# Redesigning a minibinder for LecE

The target is LecE from Alcaligenaceae: MDRGEAWPLFGHFTGVVANMAQALDRERLALAQALGFTLPTLAQHYSRSYHVPLGPLEDIARAIDARGAGPLGPARLAHRYVLEDVPFGLVFQERLARLLGVDCPLLSACITLLEAVYAESFRDRNYLLAELLPEGMSAEALLAACRSACAAS

The starting minibinder is: RDRDRDRDRDRFFFLFAINFAKSFGGDSAVKVRAALKKALNGDDDDDDDDIDLDEEERELASEFKELFDGSPESKVRLLYKFLAFIIERNR

Predicted starting complex, target first:
Amino acid sequence: MDRGEAWPLFGHFTGVVANMAQALDRERLALAQALGFTLPTLAQHYSRSYHVPLGPLEDIARAIDARGAGPLGPARLAHRYVLEDVPFGLVFQERLARLLGVDCPLLSACITLLEAVYAESFRDRNYLLAELLPEGMSAEALLAACRSACAAS
Amino acid sequence: RDRDRDRDRDRFFFLFAINFAKSFGGDSAVKVRAALKKALNGDDDDDDDDIDLDEEERELASEFKELFDGSPESKVRLLYKFLAFIIERNR
Repeated sequence: MDRGEAWPLFGHFTGVVANMAQALDRERLALAQALGFTLPTLAQHYSRSYHVPLGPLEDIARAIDARGAGPLGPARLAHRYVLEDVPFGLVFQERLARLLGVDCPLLSACITLLEAVYAESFRDRNYLLAELLPEGMSAEALLAACRSACAAS
Repeated sequence: RDRDRDRDRDRFFFLFAINFAKSFGGDSAVKVRAALKKALNGDDDDDDDDIDLDEEERELASEFKELFDGSPESKVRLLYKFLAFIIERNR
């Protein structure tokens, strides 16, 4: 029986796994900064969402798991989230990083690994991505398109 | 019918919006994400709309539902609008 490696759930969010999650989070935060805004860190988000003290991500995850309040999923549910999150989340982030000139090597490595593990071409599944982030689009053009879409009333 | 490909493409639009919120969202984007995910899995369940959306969040979720089978150009414009909403809520 094939078993897909899943992104860690809160009960397994310790040690080396937490380090990897924080590194991916730093790449996400760099993308937000390039767009001109600041996002809460993953630790800040979980601390607020689950009402646990802010601290190292490993301790936050342990506190959430001890309460039984975190999302739990068997490997099959995590597998399904990978099939949706990679093409529509991670690949979007990778394309955006290239547009913004933000270096996201861990993100690209994760996508490539997951494509091999699942034997899927995740980079090709999001049909809207080429129109949303066309080749050669500048960060300024992206922000202008965003402002223009909001100005319509 | 062989329209399953088109329905899958429309479903991908919602999945894209959901993951926009996941990538850059705060609390407001999480709520819109939840509303879109619910709409994707079922038609207009009145009693399942227990998500506490403010007026702007509700209007945005409604726009996504109206464009479910819309043109790619309309969907892209709404995705730009959604990104702008996320940026504004995180300022």

Every structure and effect on binding described here is a model's prediction, at best a reasonable guess, and none has been measured.

## S23D/K75E

S23D/K75E is expected to hurt binding badly relative to the starting design, our first reference. In that design, the binder's S23 hydrogen-bonds to target Q93, and its K75 hydrogen-bonds to target Y127 while resting against L128. The variant has no reliable pose. The new negative charges may suit these partners poorly, but either mutation could be responsible.

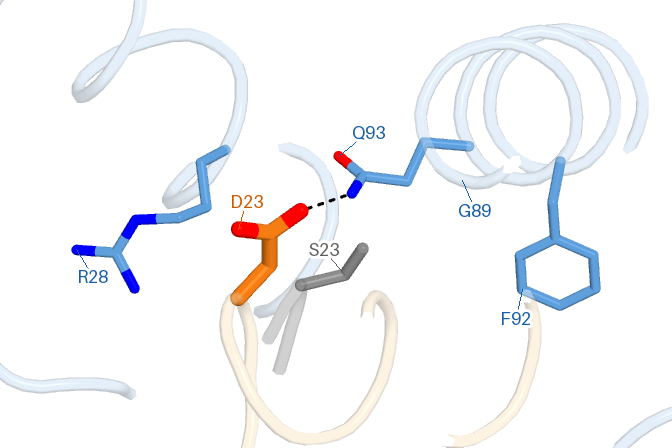
S23D near target R28, F92 and Q93, with the old side chain in gray, the new one in orange and the target's residues in blue. Here and below, any dashes link polar atoms that lie close in one sampled model; the discussion ignores those that don't recur across predictions.

## N19Y/S23N/K81W

This variant is also expected to hurt a great deal. On the binder's first helix, N19 lies against target F88 and G89, and S23 meets Q93. Binder K81 only grazes target A149 and C150. The model cannot place the variant with confidence, perhaps because larger side chains at 19 and 23 crowd a close-fitting stretch.

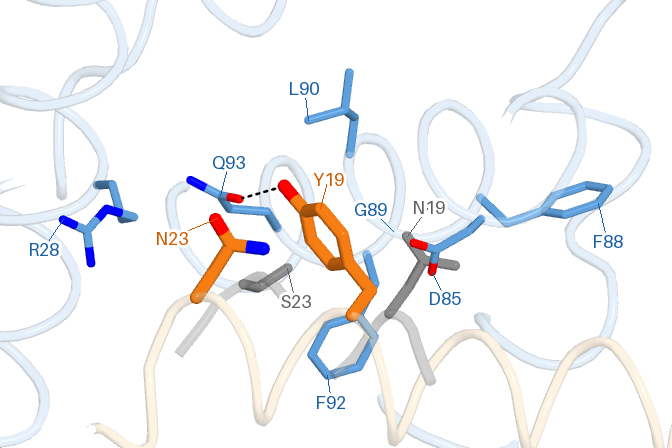
N19Y and S23N beside target D85, F88, G89 and Q93.

## R9Y/F16L/K81L

A large loss of binding is predicted for R9Y/F16L/K81L. Binder R9 normally touches target Y127, and F16 nestles among target F88, F92, N126, L128, L129 and L132. Leucine might fill that site less well while offering no polar bond in return. With three mutations and no trustworthy pose, that remains a guess.

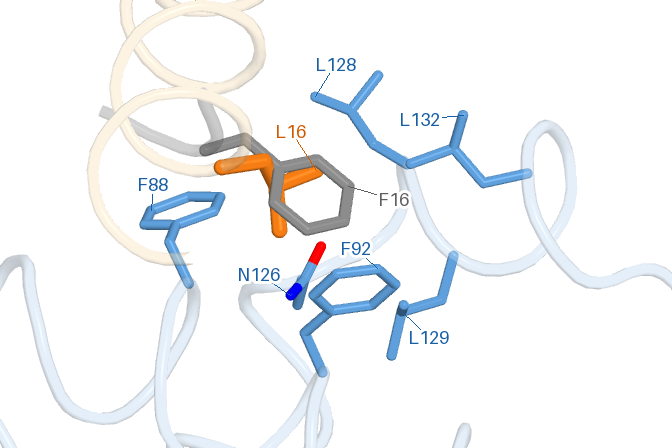
F16L among target F88, F92, N126, L128 and L132.

## F16V/L83K

Together, these mutations are expected to hurt severely, and again no dependable pose emerges. Valine is short and nonpolar, so it may reach little of the site around binder position 16. On the fourth helix, binder L83 contacts target L142 and C146, a greasy surface where burying lysine's charge would probably be costly.

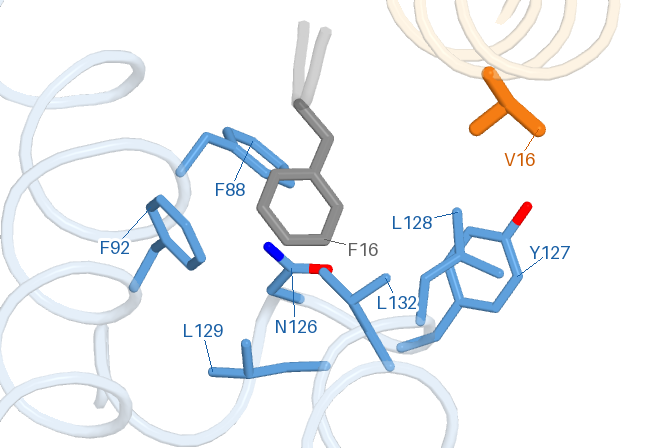
F16V, laid onto the earlier design's pose, near target F88, F92, L128 and L132.

## E73Q/N90R

E73Q/N90R is expected to hurt, though less drastically. Binder E73 only brushes target E131, whereas binder N90 rests on target F37 and L39. A long, charged arginine may fit that hydrophobic loop poorly, but the variant's placement is too uncertain to show it.

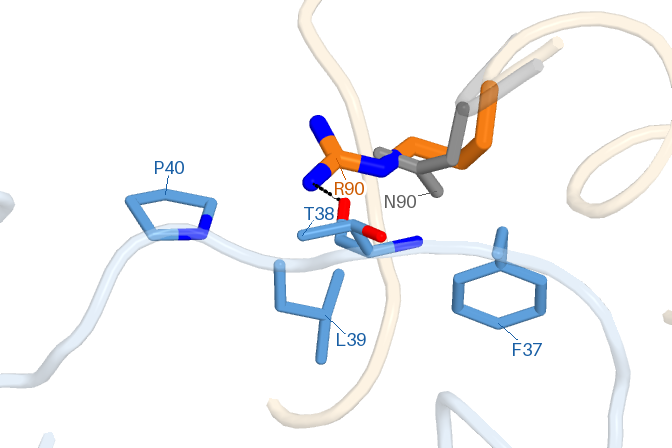
N90R beside target F37, T38, L39 and P40.

## L15K/E73D/Y80F

The model expects this combination to hurt as well, and finds no convincing pose. Binder L15 lies against target E84 and F88. Binder Y80 contacts target L132, L142, A145 and C146 and hydrogen-bonds to the L132 backbone. Phenylalanine keeps the ring but lacks the hydroxyl for that bond. This is one plausible cost, alongside the new charge at 15 and the shorter acid at 73.

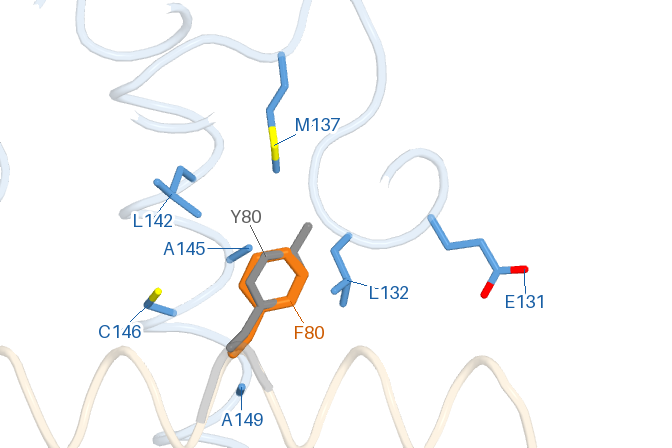
Y80F near target E131, L132, L142 and C146.

## F12Y/F13H/K81E

This trio is expected to hurt binding sharply. Binder F12 touches target F88 and Y127, F13 touches L128, and K81 sits at the interface's edge. All three positions change, with both rings becoming more polar, which may weaken their hydrophobic contacts. The variant does not dock reliably, so the starting design remains the reference.

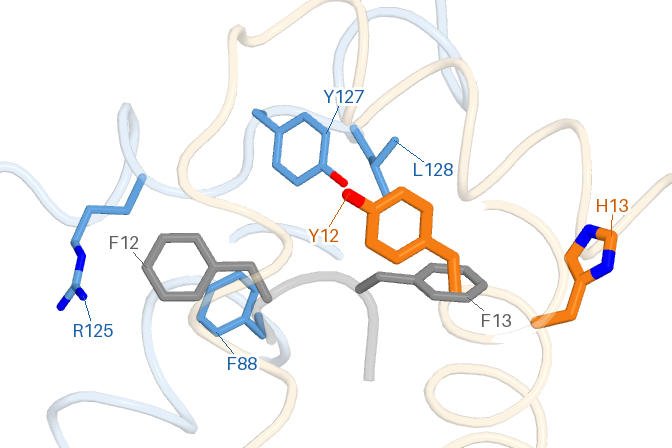
F12Y and F13H, laid onto the earlier design's pose, near target F88, Y127 and L128.

## F12L/E73K

F12L/E73K is expected to help, and becomes the reference. Binder L12 still contacts target F88 and Y127, so a ring appears unnecessary there. K73 hardly reaches target E131, just like the glutamate before it, although reversing the charge could ease repulsion. Elsewhere, binder Y80 adds a hydrogen bond to the target's E131 backbone, while binder L15 slips off F88. The gain cannot be assigned to either mutation alone.

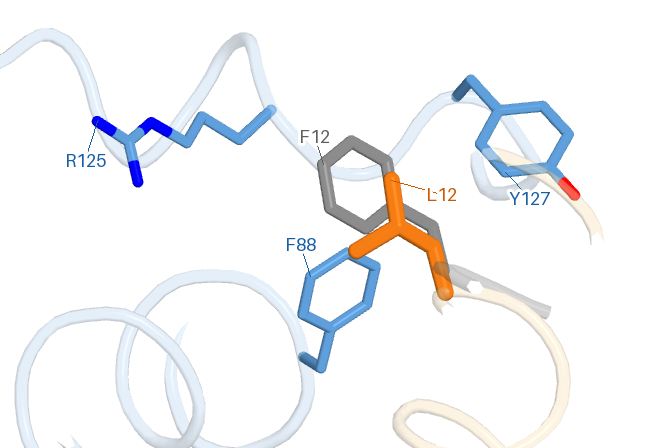
F12L next to target F88, R125 and Y127.

## R9K/F16Q/E55D

These three mutations are expected to help greatly, and all are carried forward. Binder Q16 keeps contact with target F88 and F92, gives up the phenylalanine's contacts with nearby leucines, and forms a hydrogen bond to target N126. Glutamine may suit this mixed site because it pairs a flexible stem with a polar tip.

Binder K9 stays against target Y127, though without the backbone hydrogen bond in this model, and D55 makes no lasting target contact. Binder L12 also picks up target E84, while L83 loses L142. F16Q is the most tempting explanation, but it is not tested alone.

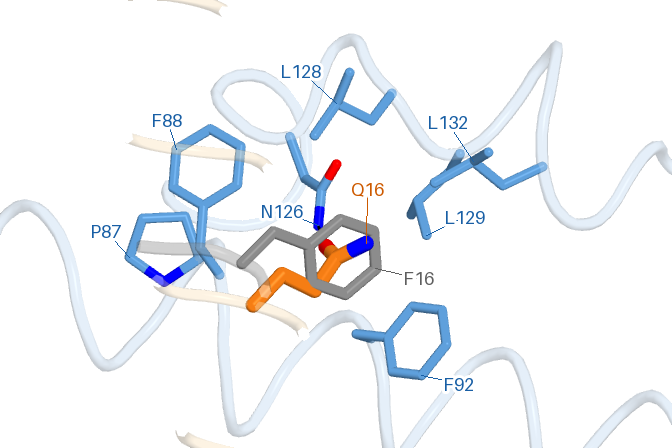
F16Q among target F88, F92, N126 and L128.

## L15V/E66A/F85W

A further gain in binding is predicted, making this variant the reference. Binder V15 touches both E84 and F88 on the target, where the leucine had kept only E84. The compact side chain may let the helices sit together more neatly. Binder A66 and W85 have no consistent target contacts, so any contribution is probably indirect. Binder S23 also settles against target Q93, while F24 loses L39.

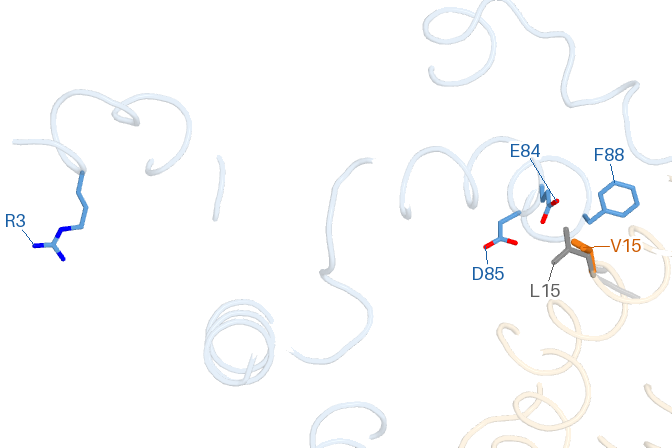
L15V beside target E84, D85 and F88.

## K22E/I87L

K22E/I87L is expected to hurt a lot. Binder K22 forms a salt bridge with target D85, while its glutamate replacement has no stable partner. Binder L87 keeps target F37 and adds L35, but F24 loses target F92. The charge reversal seems the likelier cause, since it replaces attraction to D85 with potential repulsion.

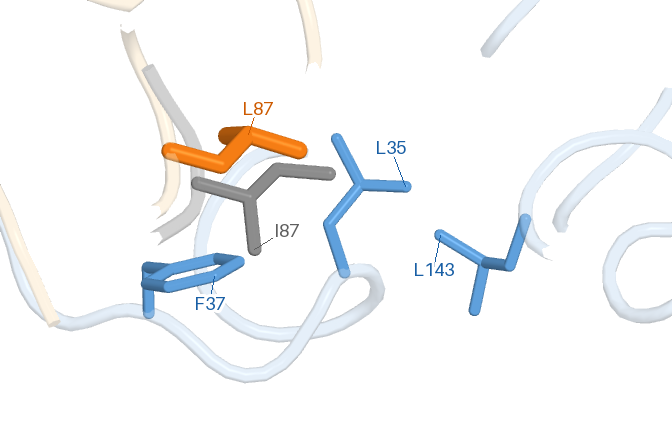
I87L near target L35, F37 and L143.

## V15L/Q16F/L40I

This variant, which restores two starting residues, is expected to hurt. In the current reference, binder Q16 hydrogen-bonds to target N126 and the F88 backbone. Phenylalanine packs broadly but makes neither bond, and L15 again misses target F88. Binder I40 stays clear of the target.

Binder L79 loses target L132, while F13, F20 and K75 gain contacts without offsetting the predicted loss. The result supports V15 and Q16 as a pair, without separating them from each other or from L40I.

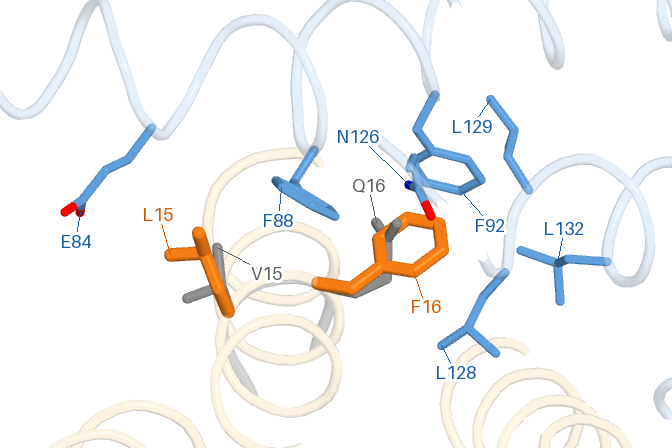
Q16F and V15L near target E84, F88, F92 and N126.

## F13I/L79N

Predicted binding falls steeply with F13I/L79N. Binder I13 contacts target L128, which F13 only skimmed, and N79 still touches target L132, now setting a polar amide against a hydrophobic side chain. The first helix also seems to shift: binder V15 loses target F88, and Q16 loses L128 and its bond to the F88 backbone. These losses may outweigh the new contacts made by binder Q16, F20 and F24.

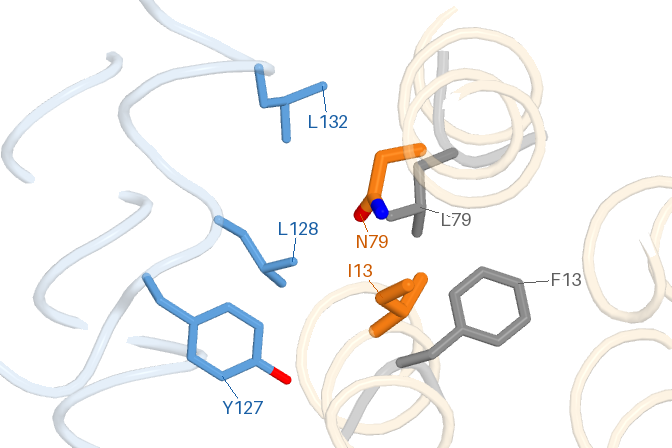
L79N and F13I beside target Y127, L128 and L132.

## F14Y/P72V/Y80R

This combination is expected to make little difference, and the reference stays. Binder R80 keeps the tyrosine's hydrogen bonds to the target's E131 and L132 backbone, along with most of its packing, though it loses L142. A long hydrogen-bond donor apparently can stand in for tyrosine. Binder V72 now rests on target Y127 and E131, and Y14 has no regular target contact. Gains may be balanced by losses on the first helix, including binder V15's contact with target F88.

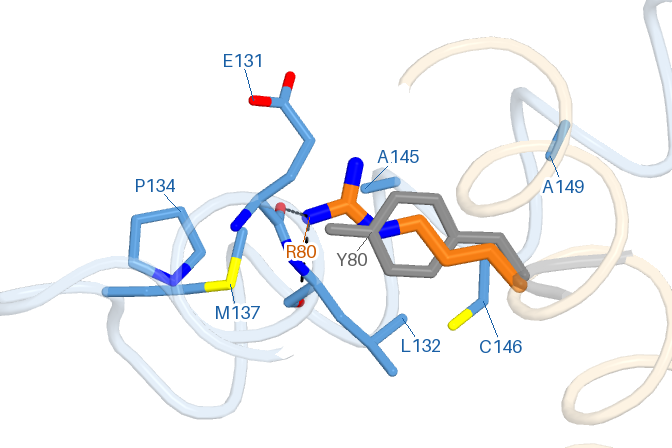
Y80R near target E131, L132, A145 and C146.

## K9R/G26K/R77K

K9R/G26K/R77K is expected to hurt heavily. Binder R9 meets target Y127 just as K9 does in the reference, and K77 largely lets go of target A149. In the binder's loop, K26 reaches target L39 and P40 and hydrogen-bonds to the T38 backbone, where glycine made scant contact. However, binder F24 loses target F92 and Q93, and D27 loses its bond to target H45. Replacing the flexible glycine may pull these neighbors out of position.

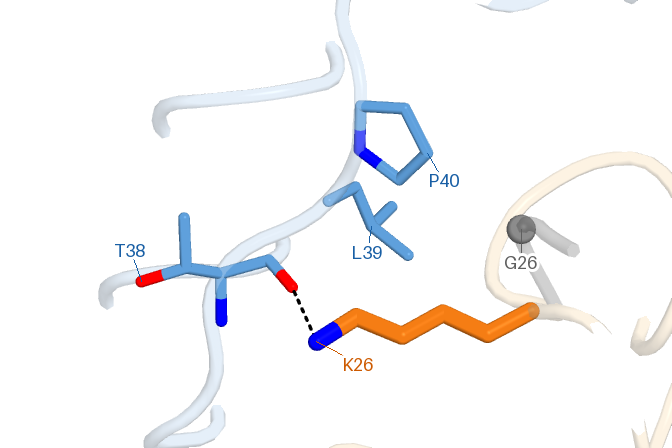
G26K beside target T38, L39 and P40.

## P72V/Y80R/A84G

Binding is expected to stay about level, so these mutations are not kept. Binder V72 again contacts target Y127 and E131. Binder R80 again preserves the backbone hydrogen bonds, though its packing narrows to target L132 and C146. Without alanine's methyl group, binder G84 only just reaches C146. Other contacts shift both ways, and the small loss at 84 seems tolerable in this combination.

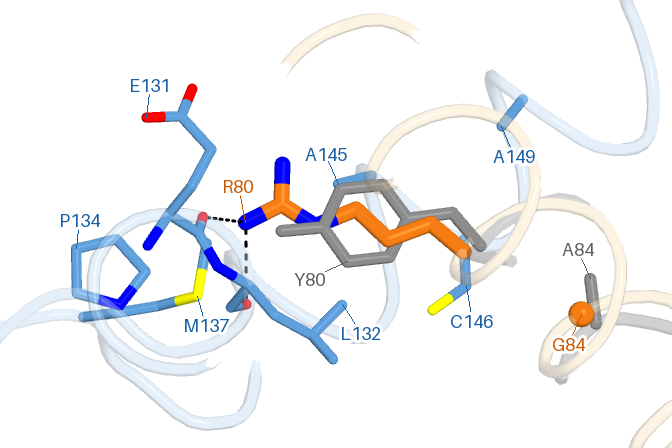
Y80R and A84G near target E131, L132, C146 and A149.

## R11K/F24Y/Y80D

This variant is expected to hurt substantially. Binder K11 loses the arginine's salt bridge with target E84, although it also escapes the like charge of target R80. Binder Y24 keeps target L31 and F37 but trades F92, Q93 and L96 for R28, A32 and L39, perhaps to accommodate its hydroxyl.

Binder D80 still touches target A145 and C146 and adds A149, but a short carboxylate cannot donate the backbone hydrogen bonds that tyrosine and arginine make. Binder K9 and Q16 lose backbone bonds too. Any of the three mutations could contribute.

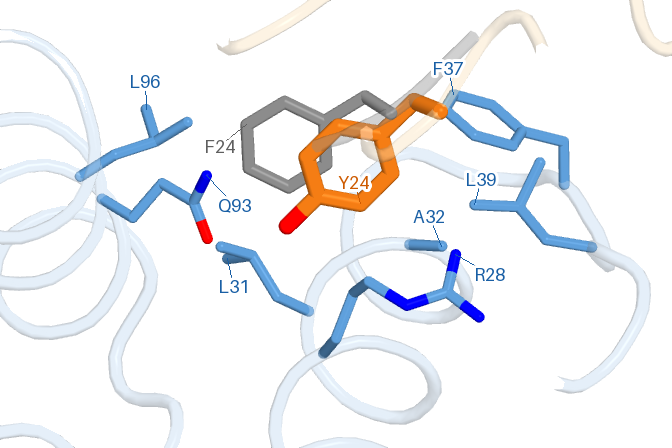
F24Y among target R28, L31, F37 and L96.

## What LecE wants from a binder

The best design combines F12L/E73K, R9K/F16Q/E55D and L15V/E66A/F85W. It has a confidently modelled interface and is expected to bind far better than the start.

Its sequence is: RDRDRDRDKDRLFFVQAINFAKSFGGDSAVKVRAALKKALNGDDDDDDDDIDLDDEERELASEFKALFDGSPKSKVRLLYKFLAWIIERNR

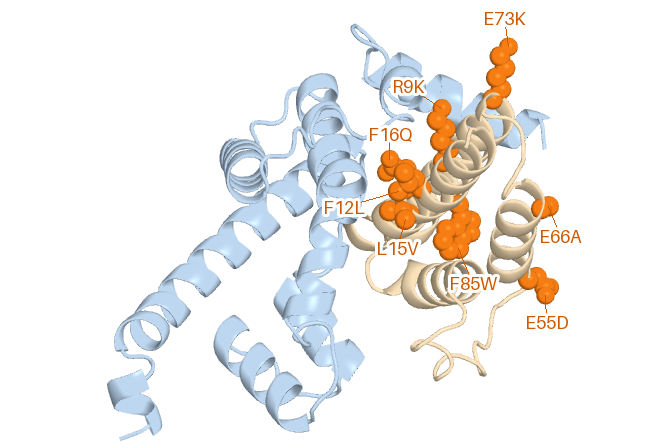
The final complex, with the target in pale blue, the binder in pale orange and the side chains that differ from the start as orange spheres.

On the binder's first helix, the predictions favor modest hydrophobic residues at 12 and 15 against target F88, and a glutamine at 16 that both packs and hydrogen-bonds to N126 and the F88 backbone. Phenylalanines at binder positions 20 and 24 cover the patch around target F92, with small polar residues at 19 and 23. Complementary charges line the edges: binder R11 with target E84, K22 with D85, and D27 with R48.

On the fourth helix, they favor a long hydrogen-bond donor at binder position 80, tyrosine or arginine, reaching the target's E131 and L132 backbone. Hydrophobic residues at binder positions 76, 79, 83 and 87 meet target L132, C146 and F37.

The predictions argue against acids at binder positions 22, 23 and 80, polar or charged replacements at 79 and 83, extra bulk at 19, 24 and 26, and leucine or valine at 16. Because every variant combines mutations, these are tendencies, and no single substitution is proven. Across them, a new contact seldom seems to repay disturbing the first helix's fit against target F88 and F92.